Designing a minibinder against a c-type cytochrome

The surface our binder covers is a short helical stretch and two loop segments of a c-type cytochrome from Roseobacteraceae. It is rich in aspartate and glutamate, with a cysteine, a methionine, a proline and a phenylalanine among them.

The target sequence: MRRLTLTLLLLSAAGALTAQEAPSGKWLYTENCVDCHGEDAEGDDDAAPDIRGANRSALDRALPGFDQMPEFDFTEDEIRALQAYLKDLENA

The starting binder, 88 residues long: LDPEAVLKSGLSPAKKHHIFVYGLMVIAQAVKKLKREGGPGSLAEAAFLIKEFEKLVKEIRKVIKKMPEKYQKRFELVVKRQSRKVRQ

Structure prediction before any mutation:
Amino acid sequence: MRRLTLTLLLLSAAGALTAQEAPSGKWLYTENCVDCHGEDAEGDDDAAPDIRGANRSALDRALPGFDQMPEFDFTEDEIRALQAYLKDLENA
Amino acid sequence: LDPEAVLKSGLSPAKKHHIFVYGLMVIAQAVKKLKREGGPGSLAEAAFLIKEFEKLVKEIRKVIKKMPEKYQKRFELVVKRQSRKVRQ
């Protein structure tokens, strides 16, 4: 039989091995941020700021840690997921 | 971290609550890092920090009863989340 069919099967198997997704932005927020920044990232008076719609630059400054904000060692994909979630909270 | 001193400070209730949460989070992160390292010295230090975490929770509970009810409720959610992290 034709060798083209075997090649197509290998390509199909390779497609089934797609990478696992990063954790959702909501899950990352709930696990790491909610205790200080609030259920909807609205902040808490003079303690933790409102961070709804925070841009990448703001996250890059905050996530290494400062003052009483702990360090968070997130991957690039995790930071993007978190930023997208905070953007969604701003538009809600 | 001295919860009685934090309570008696002139800080806002939000700031007092934030200090309590920060203290628990830092301990939980340290425990997680030590467990990842996995040597007998690191595991012994993790066990010590877990005991210190539990003591700190008890001390914060005593003083947080004197704060607005919303912070008492929020603190119990923090304890639930951080305790799960400490025991993973």
């Amino acid at each position: 039989m034709r060798r083209l069919t075997l090649t197509l099967l290998l390509l199909s198997a390779a497609g089934a091995l797609t990478a696992q997704e990063a954790p959702s932005g909501k899950w990352l927020y709930t696990e790491n941020c909610v205790d200080c920044h609030g259920e909807d990232a609205e902040g808490d008076d003079d303690a933790a700021p409102d961070i709804r719609g925070a841009n990448r630059s703001a996250l890059d400054r905050a996530l290494p840690g400062f003052d009483q904000m702990p360090e968070f060692d997130f991957t690039e994909d995790e930071i993007r997921a978190l930023q997208a979630y905070l953007k969604d909270l701003e538009n809600a | 971290l001295d919860p009685e001193a934090v309570l008696k400070s002139g800080l806002s209730p939000a700031k007092k609550h934030h200090i309590f949460v920060y203290g628990l989070m830092v301990i939980a992160q340290a425990v997680k890092k030590l467990k990842r390292e996995g040597g007998p010295g690191s595991l012994a230090e993790a066990a010590f920090l877990i005991k210190e975490f539990e003591k700190l929770v008890k001390e914060i509970r005593k003083v947080i009863k004197k704060m607005p009810e919303k912070y008492q409720k929020r603190f119990e959610l923090v304890v639930k989340r951080q305790s799960r992290k400490v025991r993973q």

The binder meets this surface mainly with its second and fourth helices. Every structure and every effect on binding described here is computed, and none is measured. Each variant is compared with the parent, the best design up to that point.

1. Does changing histidine 17 to leucine compromise predicted recognition of the target? No, predicted recognition improves. His17, in the second helix, only grazes the target's Asp35, and leucine makes no steady contact, so the benefit is probably indirect. The binder's Lys15 gains a salt bridge to Asp46, and its His18 now packs against and hydrogen-bonds to Asp44. In exchange, His18 gives up a hydrogen bond to the Gln68 backbone, and the binder's Val21 leaves Asp35. Leu17 is carried forward.

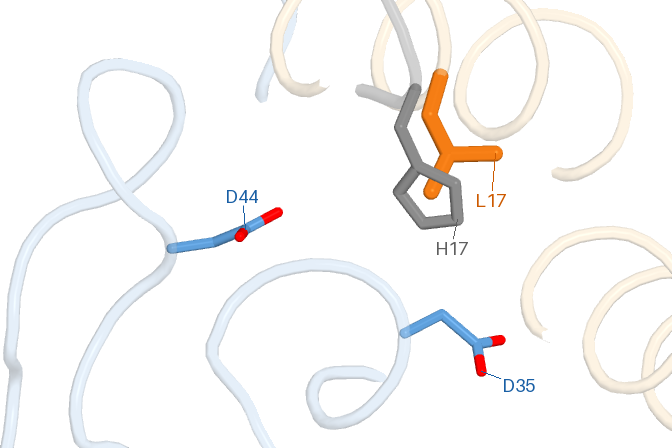
Histidine 17 to leucine near Asp35 and Asp44, with the old side chain gray, the new one orange and target residues blue. Throughout, dashed lines are the polar contacts of just the one model drawn; the text follows the consensus of the predictions, so the two can differ.

2. Does valine 21 to isoleucine leave modelled binding intact? Yes, and it improves it. In the parent, this second-helix valine rests on the target's Cys36 alone, whereas isoleucine reaches Asp35 as well. The extra carbon seems to fill space against the target's helix while preserving valine's branched, nonpolar character. Ile21 joins the parent.

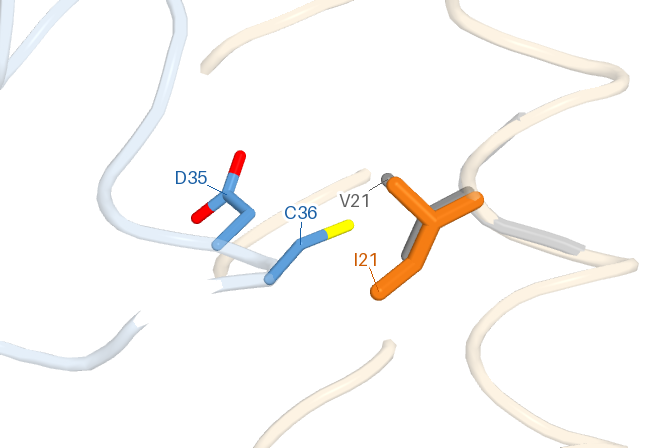
Valine 21 to isoleucine, with the target's Asp35 and Cys36.

3. What would you expect from tyrosine 71 to glutamine together with valine 78 to alanine? Expect much weaker binding, according to the prediction. Both sit in the binder's fourth helix, where Tyr71 brushes the target's Asp45 and Val78 packs against Asp35. The variant cannot be placed on the target with confidence. Lost bulk may be responsible, but we cannot tell which substitution does the damage, and neither is kept.

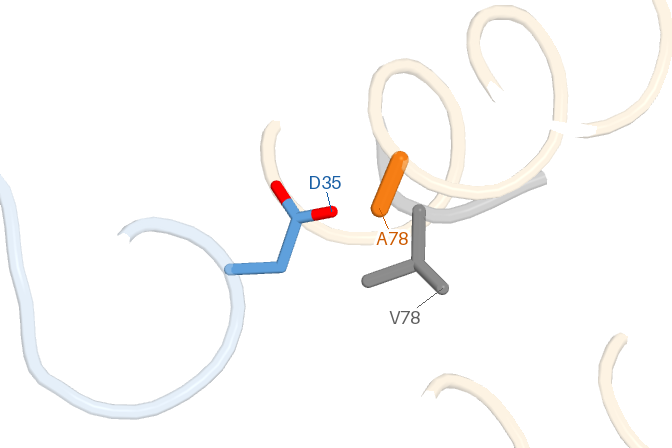
Valine 78 to alanine, with the target's Asp35.

4. Compared with the parent, does alanine 14 to glycine improve predicted binding? No, it declines sharply. Ala14, in the second helix, lightly touches the target's loop from Asp44 to Ala47, while glycine grazes only Ala47. The binder's His18 gains a hydrogen bond to the Ala47 backbone, but its Tyr22 loses Met69 and its Arg74 loses the Asp35 backbone. Glycine's flexibility may loosen the helix, which would explain such scattered effects. Alanine stays.

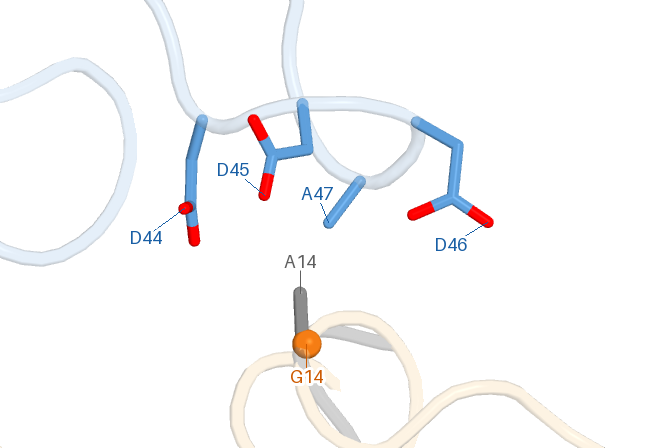
Alanine 14 to glycine beside the target's Asp44, Asp45, Asp46 and Ala47.

5. Does arginine 84 to lysine strengthen the binder's modelled hold on the target? No, the hold gets weaker. Arg84, late in the fourth helix, forms a salt bridge with the target's Glu31. Lysine carries the same charge yet finds no steady partner, so arginine's longer reach and broad guanidinium group appear to matter. The parent keeps Arg84.

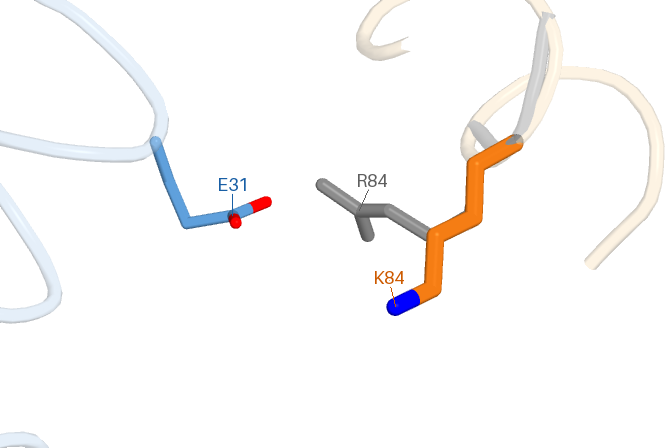
Arginine 84 to lysine, with the target's Glu31.

6. Is a gain, a loss or no change predicted from isoleucine 19 to tyrosine? Essentially no change. Either side chain packs from the second helix against the target's Gln68. The position seems to have room for a ring but nothing further to offer it, and isoleucine remains.

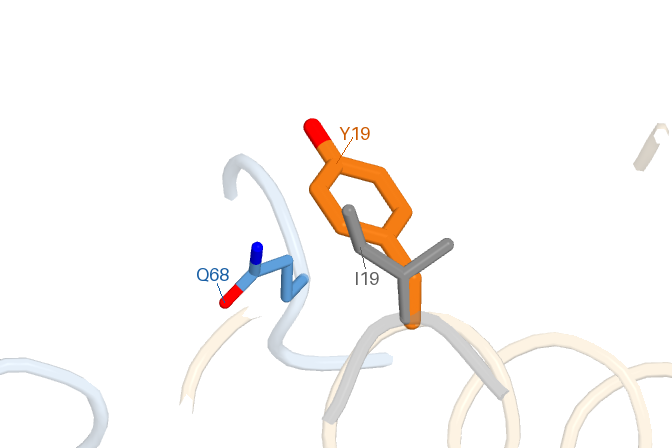
Isoleucine 19 to tyrosine, with the target's Gln68.

7. Does arginine 81 to glutamate compromise predicted recognition? Yes, severely. From the fourth helix, Arg81 packs against the target's Asp35, forms a salt bridge with it and hydrogen-bonds to the Thr30 backbone. With glutamate, no reliable bound arrangement emerges. The likely reason is that a negative charge now faces Asp35 and nearby Glu31, turning attraction into repulsion. The substitution is dropped.

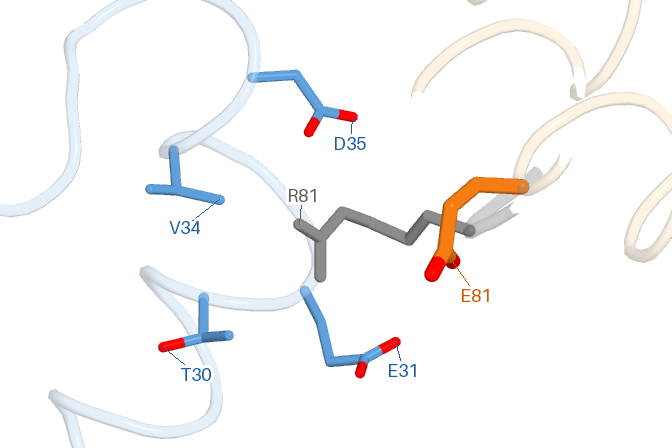
Arginine 81 to glutamate, with the target's Thr30, Glu31, Val34 and Asp35.

8. Does lysine 85 to arginine leave computed binding intact? No, it impairs it. Lys85, near the binder's C-terminus, packs against the target's Glu31 and hydrogen-bonds to its backbone. Arginine retains that bond and adds another to Asn32, but the packing goes, as does the contact between the binder's Tyr22 and the target's Met69. Perhaps the bulkier tip shifts the binder slightly. Lysine stays.

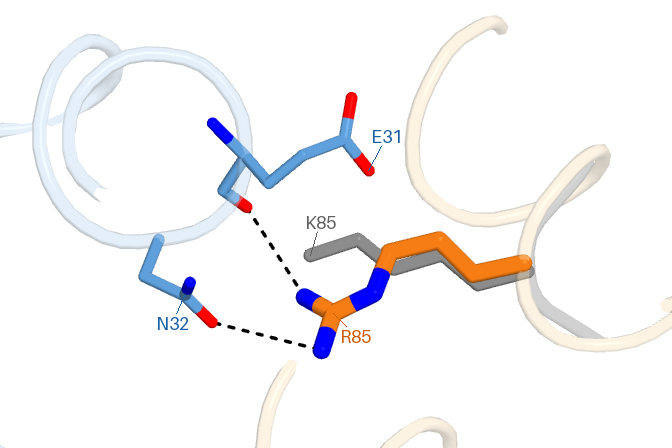
Lysine 85 to arginine, with the target's Glu31 and Asn32.

9. What would you expect from histidine 18 to arginine? Expect far weaker predicted binding. His18, in the second helix, nestles among the target's Cys36, Asp44, Ala47 and Ala48 and hydrogen-bonds to Asp44. Arginine instead lies against Ala47 and Gln68, bonding to the Ala47 backbone. The binder's Gln82 gains a hydrogen bond to Asp35, but its Ile19 loses Gln68 and its Arg74 loses the Asp35 backbone. Even on an acidic target, positive charge apparently cannot replace a compact ring that fits. His18 is retained.

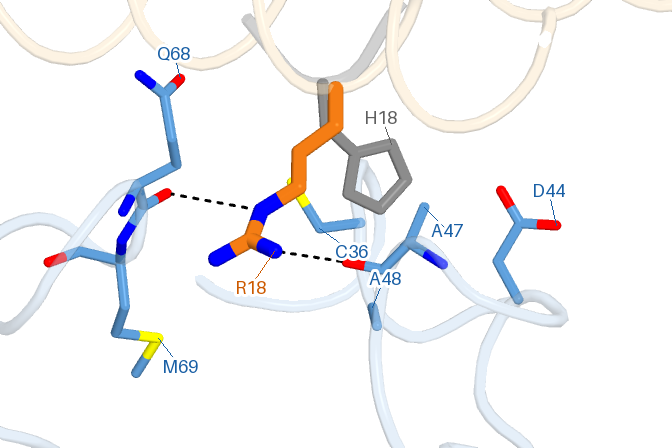
Histidine 18 to arginine, with target residues including Cys36, Asp44, Ala47 and Gln68.

10. Against the parent, does valine 26 to lysine plus arginine 81 to lysine improve modelled binding? Yes, it improves. Val26, in the second helix, has no steady target contact, and lysine there just brushes Pro70. Lys81 preserves the salt bridge to Asp35 and the hydrogen bond to the Thr30 backbone, while its packing moves from Asp35 to Glu31. Added positive charge or a better fit at position 81 could explain the gain, but the two are not separated here. Both are carried forward.

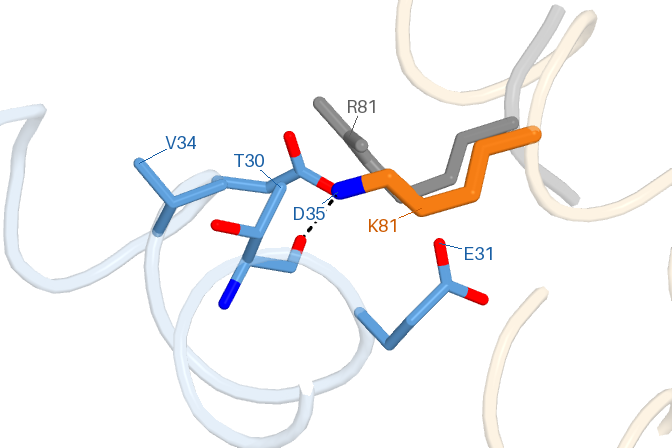
Arginine 81 to lysine, with the target's Thr30, Glu31, Val34 and Asp35.

11. Does histidine 18 to isoleucine, combined with lysine 81 back to arginine, strengthen the predicted hold? No, it gets much weaker. Ile18 packs against the target's Cys36, Ala47 and Gln68 but loses Ala48 and Asp44, hydrogen bond included. Arg81 still pairs with Asp35 but lacks lysine's contacts with Thr30 and Glu31, and the binder's Tyr22 slips off Met69. Since earlier parents carry arginine at 81, suspicion falls on position 18, though this variant cannot prove it. Neither substitution is kept.

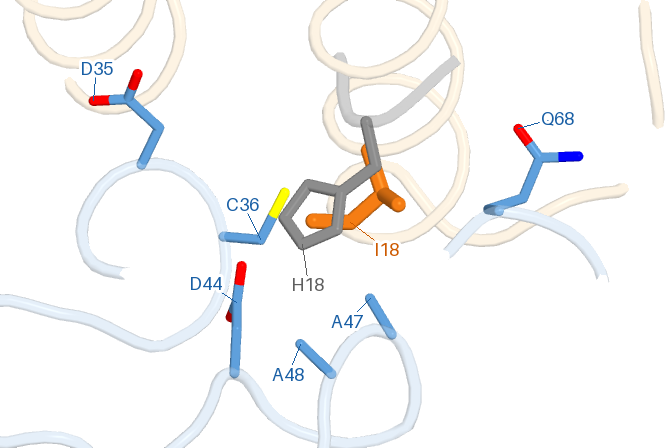
Histidine 18 to isoleucine, with target residues including Cys36, Asp44, Ala47 and Gln68.

12. Gain, loss or no change from tyrosine 22 to arginine? A large predicted loss. Tyr22 spreads from the second helix across the target's Gln68, Met69 and Pro70. Arginine holds on to Gln68 and hydrogen-bonds to the Asp67 backbone, but leaves the methionine and proline. This less polar patch probably suits a flat aromatic ring better than a charged chain. Tyrosine stays.

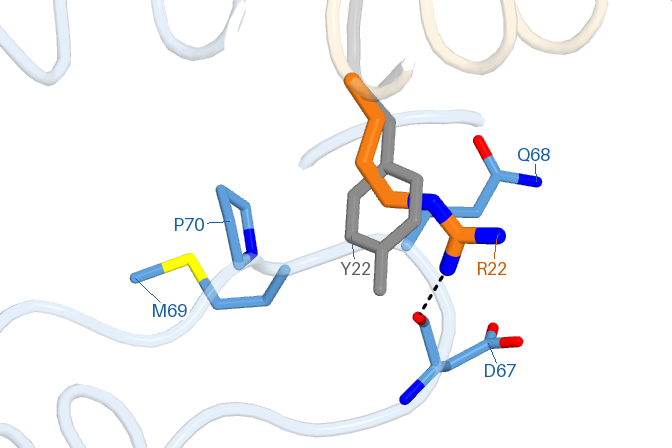
Tyrosine 22 to arginine, with the target's Asp67, Gln68, Met69 and Pro70.

13. Does isoleucine 21 to glutamine compromise modelled recognition? Yes, greatly. Glutamine still packs against the target's Asp35 and adds a hydrogen bond to its backbone, but it abandons Cys36. Meanwhile the binder's Arg74 loses its own bond to the Asp35 backbone. A polar amide seems a poor exchange for nonpolar cover over the cysteine, and the parent is unchanged.

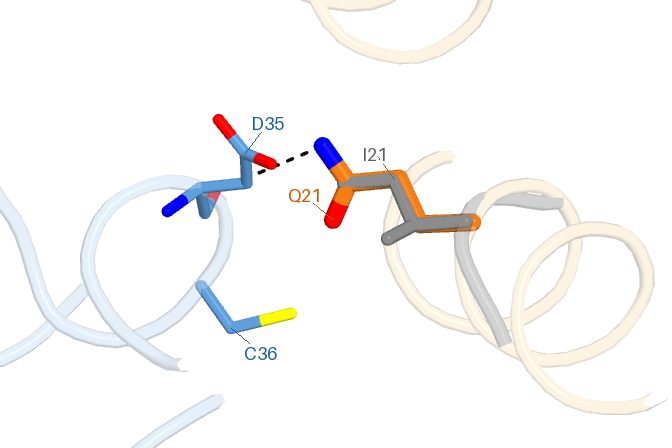
Isoleucine 21 to glutamine, with the target's Asp35 and Cys36.

14. Does serine 12 to threonine leave predicted binding intact? Yes, essentially untouched. From the loop before the second helix, either hydroxyl hydrogen-bonds to the target's Asp46. Threonine adds some packing on that residue without evident benefit, so serine remains.

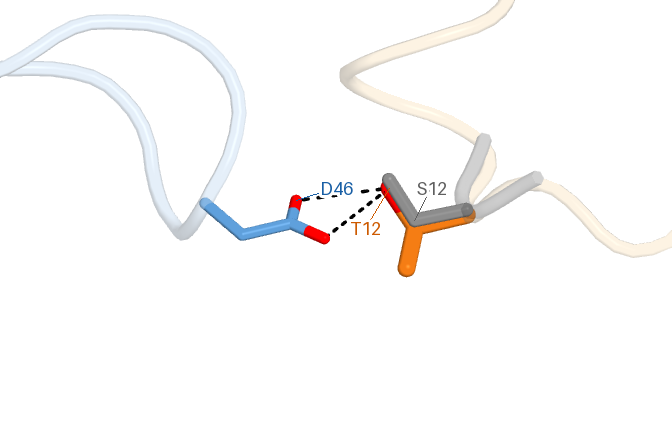
Serine 12 to threonine, with the target's Asp46.

15. What would you expect from isoleucine 21 to methionine? Expect weaker binding, by the computation. Methionine packs against the target's Asp35 and Cys36 just as isoleucine does, so the contacts do not explain the drop. A flexible, unbranched chain may simply fit less snugly. Ile21 stays.

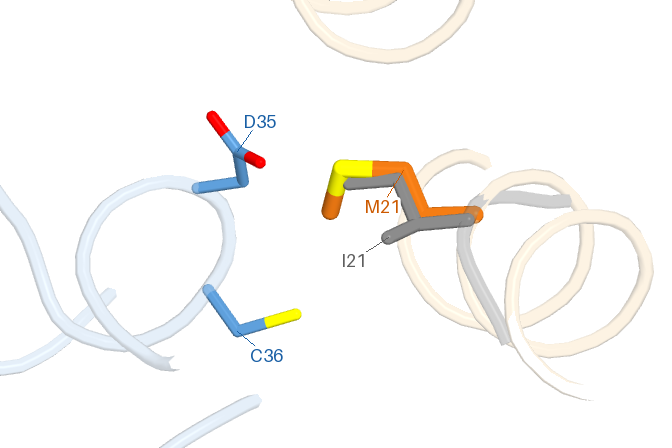
Isoleucine 21 to methionine, with the target's Asp35 and Cys36.

16. Compared with the parent, does arginine 84 to asparagine improve predicted binding? No, it declines. Short, neutral asparagine loses the salt bridge to the target's Glu31 and makes no steady contact in its place. Lysine loses the same bridge, which suggests that this position needs reach as well as charge. Arginine is retained.

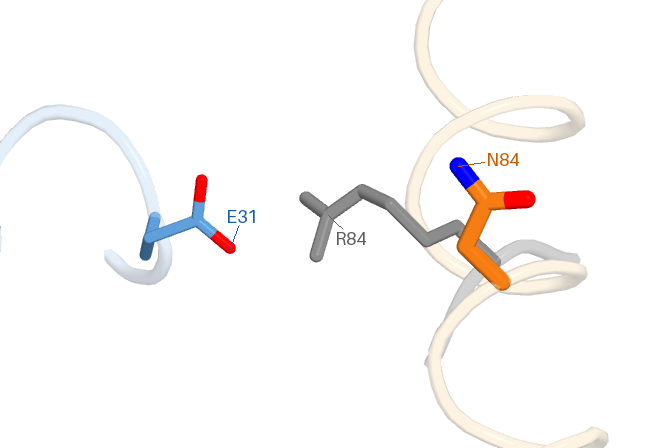
Arginine 84 to asparagine, with the target's Glu31.

The best design overall is the tenth variant, which carries histidine 17 to leucine, valine 21 to isoleucine, valine 26 to lysine and arginine 81 to lysine. It is predicted to bind far better than the starting binder, and its interface is modelled with confidence.

The final sequence: LDPEAVLKSGLSPAKKLHIFIYGLMKIAQAVKKLKREGGPGSLAEAAFLIKEFEKLVKEIRKVIKKMPEKYQKRFELVVKKQSRKVRQ

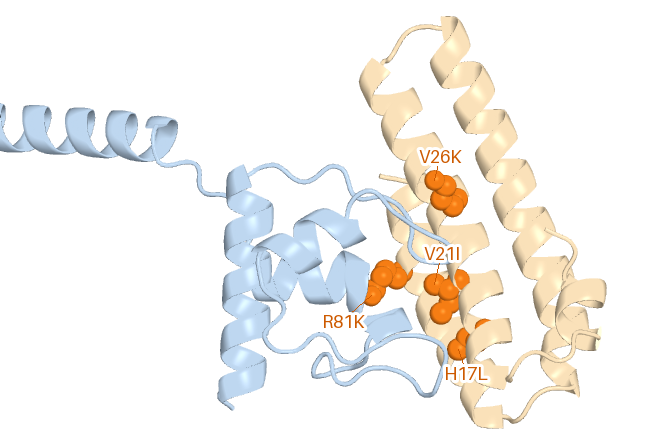
The whole final complex, with the target pale blue, the binder pale orange and side chains that differ from the start as orange spheres.

So what does this target want from a binder? Along the second helix, the predictions favor close fit: histidine at 18 between the target's Cys36 and its Asp44 loop, isoleucine at 21 over Asp35 and Cys36, and tyrosine at 22 across Gln68 to Pro70. They also prefer alanine to glycine at 14 and leucine to histidine at 17. The binder's Met25, against Pro70 and Phe72, and Gln29, bonded to the Glu71 backbone, extend the interface but are untested.

Around this core, the predictions favor positive side chains facing the target's acids: the binder's Lys15 at Asp46 and Arg74 at Asp44, both unvaried, Lys81 at Asp35, and Arg84 and Lys85 at Glu31. Lys81 earns its place only alongside Lys26. Position 12 accepts serine or threonine, and position 19 isoleucine or tyrosine.

The predictions argue against a negative charge at 81, arginine at 18 or 22, glutamine or methionine at 21, and trimming Tyr71 and Val78 together. They also caution against treating lysine and arginine as interchangeable, or accepting a new hydrogen bond at the cost of packing.